Interviewer: The target is a bacterial PilZ domain-containing protein: MQEQFFSVTHATPVNVIPMPDDFSLPTLEALEAELPEPFRIASAITSIDLVTSRLIRNQNEPMHDLVEIINQQSRKIDMIMGYVLSVQDRPEHRFQTLRFSAGQLTYLHPRQGHGEPPLLHQIVRLKIFLREEASAIYCYAEVKRLEPGEHGTQVGLDYARIREDDRELLVRASLHVQSKQLKLRAQDRQR

The starting minibinder is: SEEFEKRKKEIYSNLEEAAETVIKDYFEKYGEGELSEELKNWIKAKFKYWADVLVYLVKIIFENQ

Predicted structure:
Amino acid sequence: MQEQFFSVTHATPVNVIPMPDDFSLPTLEALEAELPEPFRIASAITSIDLVTSRLIRNQNEPMHDLVEIINQQSRKIDMIMGYVLSVQDRPEHRFQTLRFSAGQLTYLHPRQGHGEPPLLHQIVRLKIFLREEASAIYCYAEVKRLEPGEHGTQVGLDYARIREDDRELLVRASLHVQSKQLKLRAQDRQR
Amino acid sequence: SEEFEKRKKEIYSNLEEAAETVIKDYFEKYGEGELSEELKNWIKAKFKYWADVLVYLVKIIFENQ
């Protein structure tokens, strides 16, 4: 059953690693077991970040300052970790998204520098780096759309194996991007 | 390796102690009101996250030697 998910046009780093033709998708349990340690670390901190606004609301001003300082350092650490994880794959597997949702992701496979785009129905491993959410996602997807164009091929992916916590993160990330884009449009009208 | 495991233990111990020091110092400095248990736990979780990242980075360094 395919759900309808809100989609956003947004560039974020994504590593796309094509799998062999005979690759079998792991079960969700096997996906959890194969998850590299840094993706566990990124997943574990997400629930803690959800409560920040409630913590601030109930605290005096020095505690607000403490929370803000801690979060500023955490964002720096998140950026470093995201960069380290992104560069662990070969450069030809490193891309930028064009748009994403909790159900689908589209990236541009450039004409040069990355070899050939994956084939229709091919399984790929994805590492999605949500820098503004300070998170990273490890999942598997299937190539469902190939749209050749002037600057390369737009590759459309449907997630084939993704942890539910990571899908929830993609919902939150897409809503966050939408909110930021709407605020920028409102500011432009007031100028 | 045993050197990596020693470094790992040091990182977690140091960051845990740092979290406790921050909590204590803010209570002493701003003495009116008490940190909520939820805020104390949030601070500890953030320092543990920092330690997790540092341990992973140190692990990569050891693996590249």

Designer: All structures and binding outcomes here are computed predictions, not measurements.

Interviewer: In round one, could F47→R + L57→F, in the binder's second helix, tighten its predicted hold?

Designer: No, the predicted hold is far looser. F47 only grazes target I70, while L57 rests against target V84. The variant has no reliable bound pose, so neither mutation can be singled out. The starting design stays the current lead.

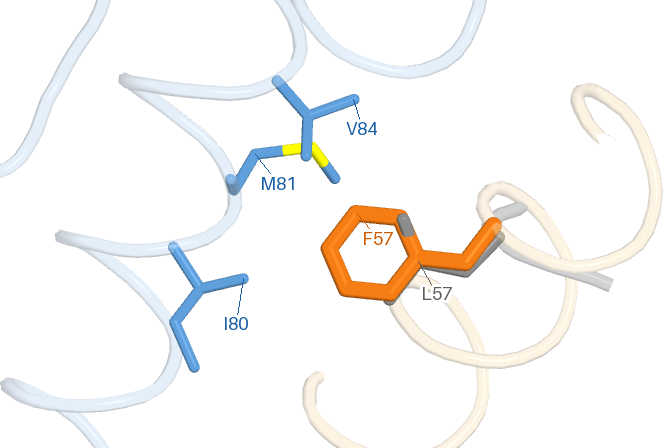
L57→F near target I80, M81 and V84, with the old side chain gray, the new one orange and target residues blue. These views use one predicted model apiece and draw its polar contacts as dashes; the text counts only contacts that most of the models share.

Interviewer: Which way does predicted binding move with Y26→W + W50→F + I60→L?

Designer: Upward, and this becomes the current lead. In the first helix, W26 keeps tyrosine's contacts with target M63 and L66 and adds a hydrogen bond to the target's P62 backbone. In the second, F50 gives up target I70 and a hydrogen bond to S74 but lies against Q73, S74 and I77. Position 60 still hardly reaches the target. Binder W42 gains a hydrogen bond to target T52, and binder K46 to target N71 and S74. The richer bonding may explain the gain, though all three mutations share the credit.

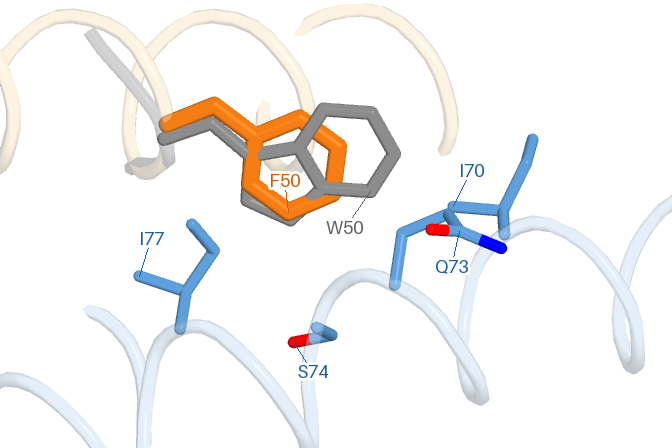
W50→F beside target I70, Q73, S74 and I77.

Interviewer: Any predicted binding penalty from E38→K + V53→W + Y56→R, along the second helix?

Designer: Yes, a large one, with no dependable pose. Binder E38 forms a salt bridge with target R54, which lysine would probably repel. V53 touches target I77 and M81, while Y56 lies against target P38 and M81 and hydrogen-bonds to Q88. Bulk or charge could spoil that mostly nonpolar patch.

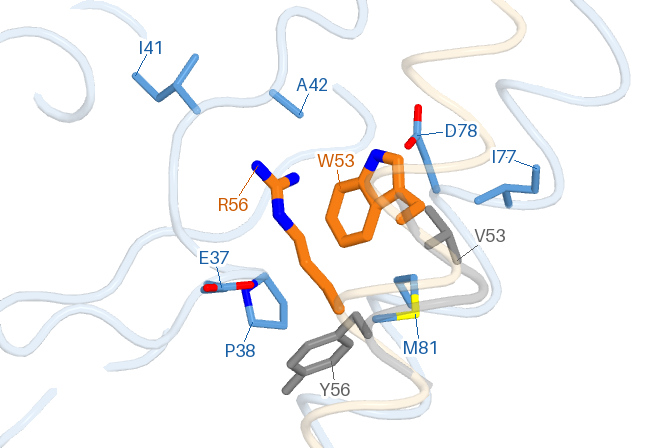
Y56→R and V53→W near target P38, I41, I77 and M81.

Interviewer: Could Y30→F + W42→A + K46→Y strengthen the modelled grip?

Designer: No, the modelled grip is much weaker, and no convincing complex forms. Y30, in the first helix, touches target P62. In the second, W42 spans target I48, L55, V67, I70 and N71, which alanine could hardly cover, and K46 has a salt bridge to target D49 that tyrosine cannot make. Several losses may be compounding.

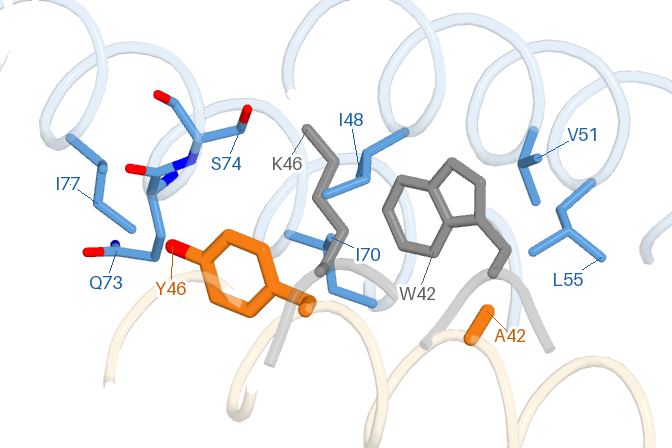
K46→Y and W42→A near target I48, L55, I70 and S74.

Interviewer: What direction does computed binding take with L39→K + F50→I + L57→A?

Designer: Steeply downward, without a trustworthy pose. These second-helix residues all supply nonpolar contact: L39 with target Q59 and M63, F50 with Q73, S74 and I77, and L57 with V84. Charging one and shrinking two plausibly strips away too much.

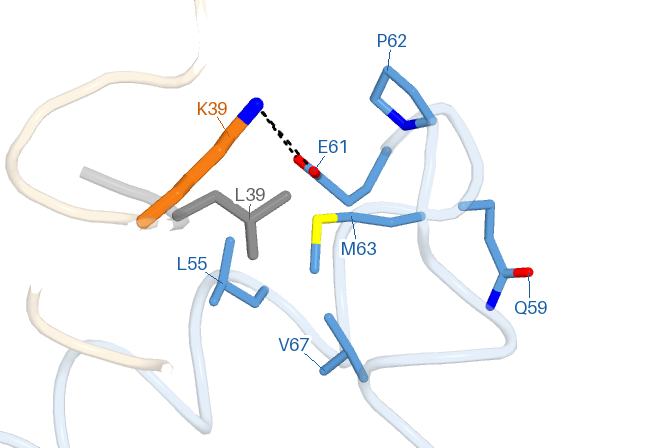
L39→K near target L55, Q59, M63 and V67.

Interviewer: Is there a predicted cost to K46→P?

Designer: Yes, a heavy one, and the pose becomes uncertain. Proline cannot reproduce lysine's bonds to target D49, N71 and S74. It also tends to disrupt helices, so both side chain and backbone may be involved.

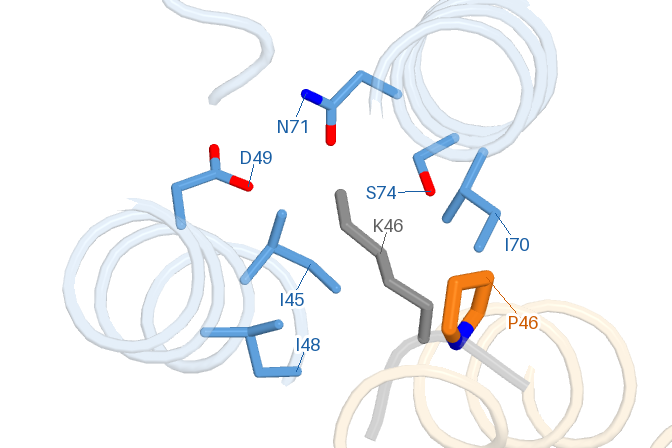
K46→P near target D49, I70, N71 and S74.

Interviewer: Might V22→R + L39→F + Y49→F hold the target more tightly in the predictions?

Designer: No, the predicted hold loosens greatly. In the first helix, R22 loses valine's contact with target L66. In the second, F39 reaches target L55, M63, L66 and V67, while F49 keeps target I41, I45 and I77 but lacks the hydroxyl that bonded to D78. Binder I43 also loses target I70. Wider contact at one position evidently cannot make up for the rest.

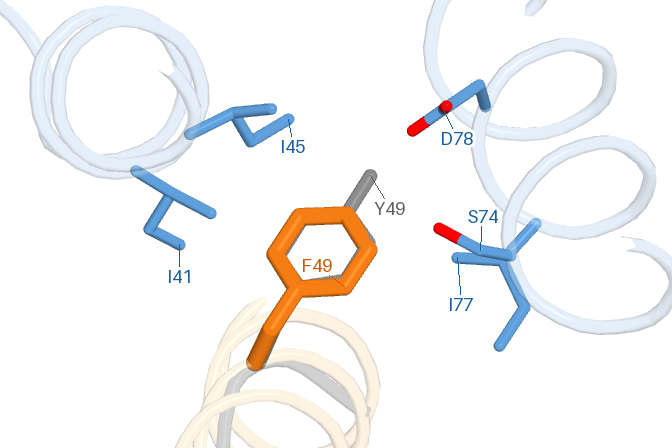
Y49→F beside target I41, I45, I77 and D78.

Interviewer: Where does K46→A take predicted binding?

Designer: Far down. Alanine merely brushes target I70, and the bonds to D49, N71 and S74 vanish. Since alanine suits helices, this points to the lysine side chain itself mattering.

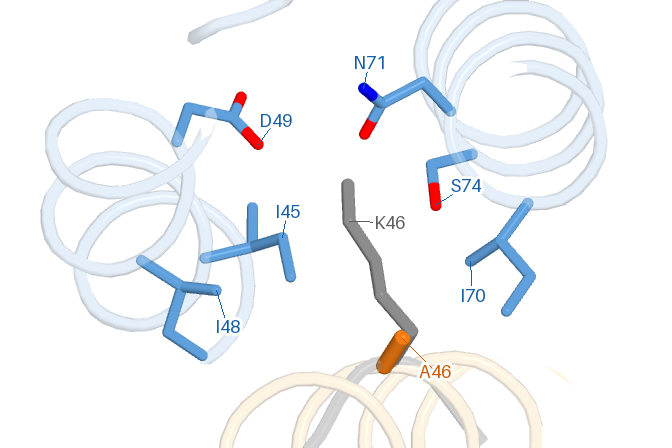
K46→A near target D49, I70, N71 and S74.

Interviewer: Does I43→V carry a modelled penalty?

Designer: None; it's a predicted bonus, and the current lead takes it on. Both side chains sit in the second helix against target I70. Valine is one carbon smaller and may fit more comfortably, but the contacts don't explain the gain.

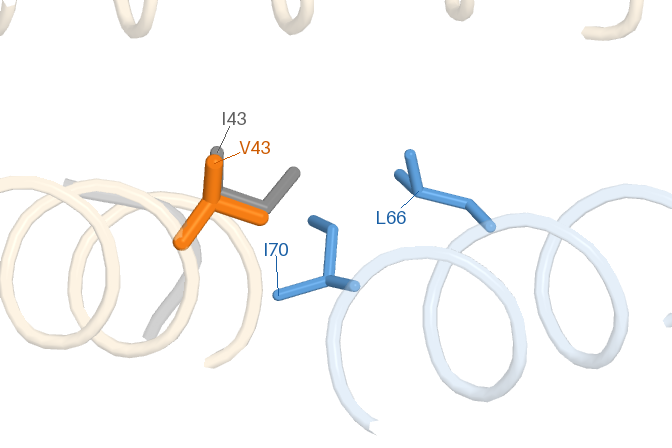
I43→V near target L66 and I70.

Interviewer: Could E34→D + L35→G, in the loop between the binder's helices, tighten the expected hold?

Designer: Yes, the predicted hold is tighter, and both join the current lead. E34 has no lasting target contact, whereas D34 skims target N58 and Q59. G35 trades leucine's contact with target M63 for a backbone hydrogen bond to Q59. Glycine's flexibility may let the loop settle there, though its contribution isn't tested separately.

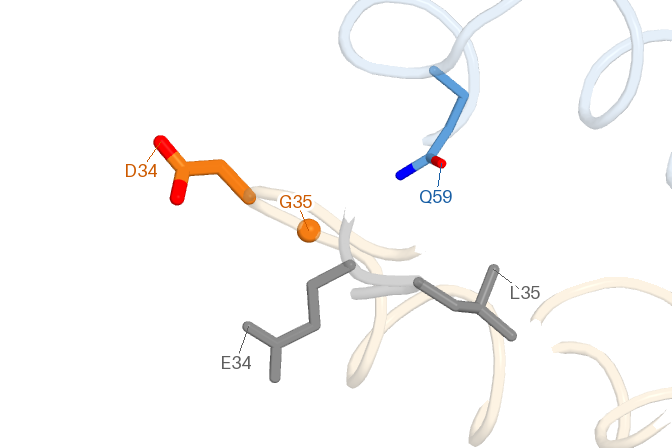
L35→G and E34→D near target Q59, with the old binder laid onto the new pose.

Interviewer: How does computed binding shift with F27→S + L57→Y + L60→R?

Designer: Sharply downward, leaving no credible pose. First-helix F27 touches target M63. Late in the second helix, L57 meets target V84, and L60 sits at the fringe of V84 and Q88. All three replacements are more polar, which may suit these largely nonpolar partners poorly.

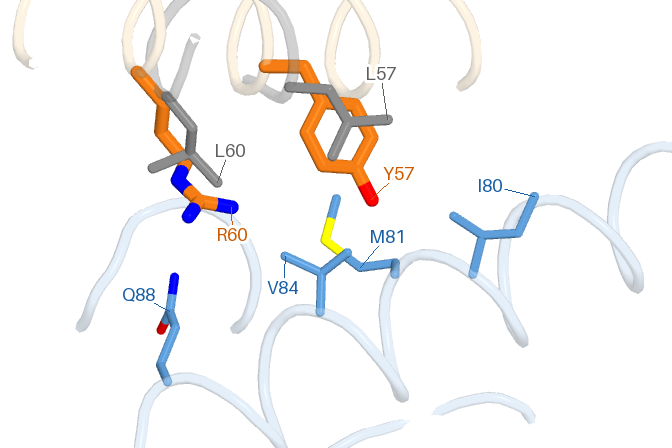
L57→Y and L60→R near target I80, M81, V84 and Q88.

Interviewer: Any predicted penalty from V53→P?

Designer: Yes, a severe one. Proline still touches target I77 and M81, but farther along the helix, binder E38 loses target R54 and L55, and binder W42 loses target I48. That suggests a distorted helix, with effects well beyond the mutation.

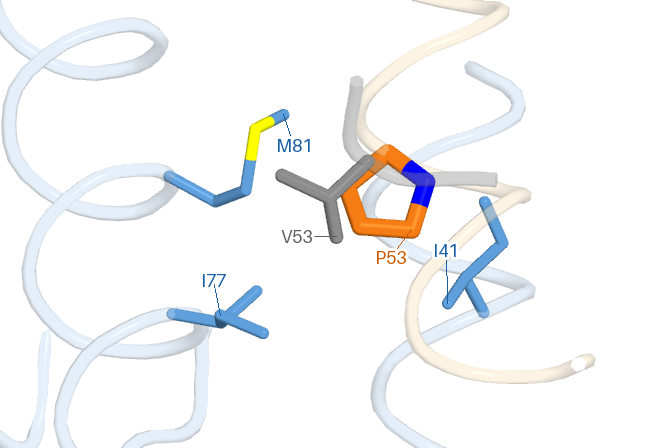
V53→P near target I41, I77 and M81.

Interviewer: Could K46→L give a firmer modelled hold?

Designer: No, a far looser one is predicted, with no reliable pose. Leucine might mimic the lysine stem lying against target I45 and I70, but offers nothing to D49, N71 or S74. As with alanine, the missing charged tip is the likely problem.

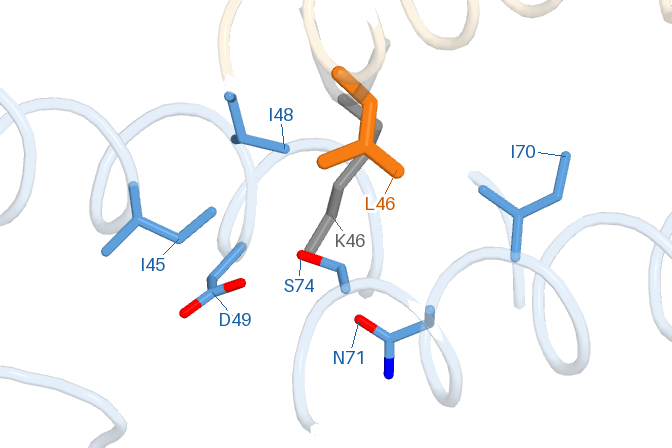
K46→L near target I45, D49, I70, N71 and S74.

Interviewer: Which way does predicted binding go with A45→G + Y49→F?

Designer: Down, by a lot. In the second helix, G45 loses alanine's contact with target I48, and glycine may loosen the helix. F49 again cannot bond to target D78. Binder K59 also loses its salt bridge to target E37. Both F49 variants fare badly, which hints that the hydroxyl matters without isolating it.

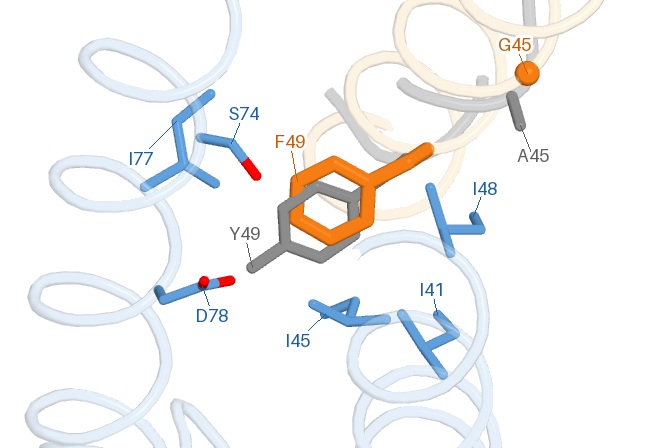
Y49→F and A45→G near target I41, I45, I48 and D78.

Interviewer: Is a penalty expected from G31→W, in the binder's loop?

Designer: None is predicted, and no bonus either, so the current lead stands. Glycine scarcely reaches target M63, while tryptophan lies against Q59 and M63. But binder L39 loses those same partners, and binder G35 loses its bond to Q59. The gains and losses seem to cancel.

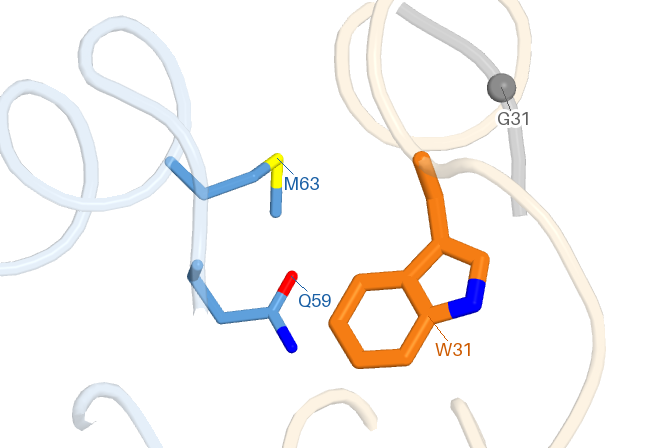
G31→W beside target Q59 and M63.

Interviewer: Could A45→W tighten the predicted hold?

Designer: No, the predicted hold is looser. Tryptophan touches only target I48, as alanine does, while binder W42 loses its bond to target T52 and binder F47 loses target I70. The bulk probably disturbs its neighbours without finding new partners.

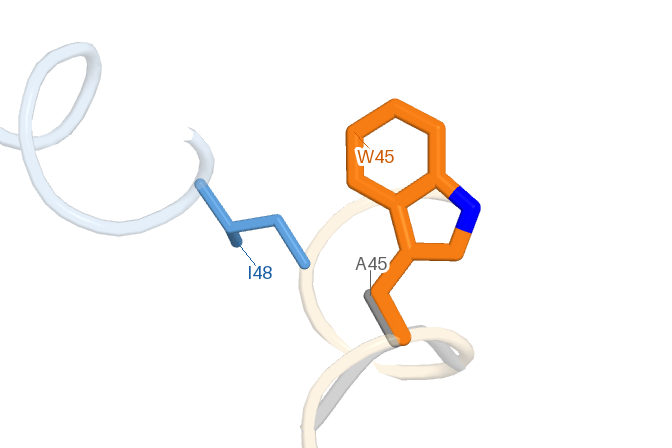
A45→W beside target I48.

Interviewer: Which design comes out best?

Designer: The one carrying Y26→W + E34→D + L35→G + I43→V + W50→F + I60→L, predicted to bind far better than the start, with a confidently modelled interface: SEEFEKRKKEIYSNLEEAAETVIKDWFEKYGEGDGSEELKNWVKAKFKYFADVLVYLVKLIFENQ

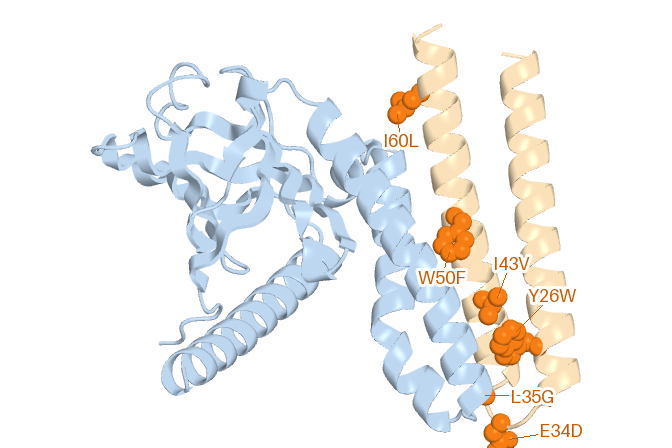
The whole final complex, with the target pale blue, the binder pale orange and side chains that differ from the start as orange spheres.

Interviewer: What does this target want from a binder?

Designer: The predictions favor an intact second helix laying nonpolar side chains along the target's helical face: W42 across target I48, L55, V67 and I70, small A45 and V43 against I48 and I70, and F50, V53, Y56 and L57 along the I77, M81 and V84 stretch. First-helix aromatics W26, F27 and Y30 cover target P62, M63 and L66, and loop G35 bonds to target Q59.

Among polar contacts, the evidence is strongest for binder K46, whose charged tip meets target D49, N71 and S74. The favored design also pairs binder Y49 with target D78, binder E38 with target R54, and binder K59 with target E37.

The predictions argue against replacing K46, putting proline in the second helix or adding bulk at binder position 45. More tentatively, since those mutations come in groups, they discourage removing Y49's hydroxyl and shrinking or charging the nonpolar contact residues.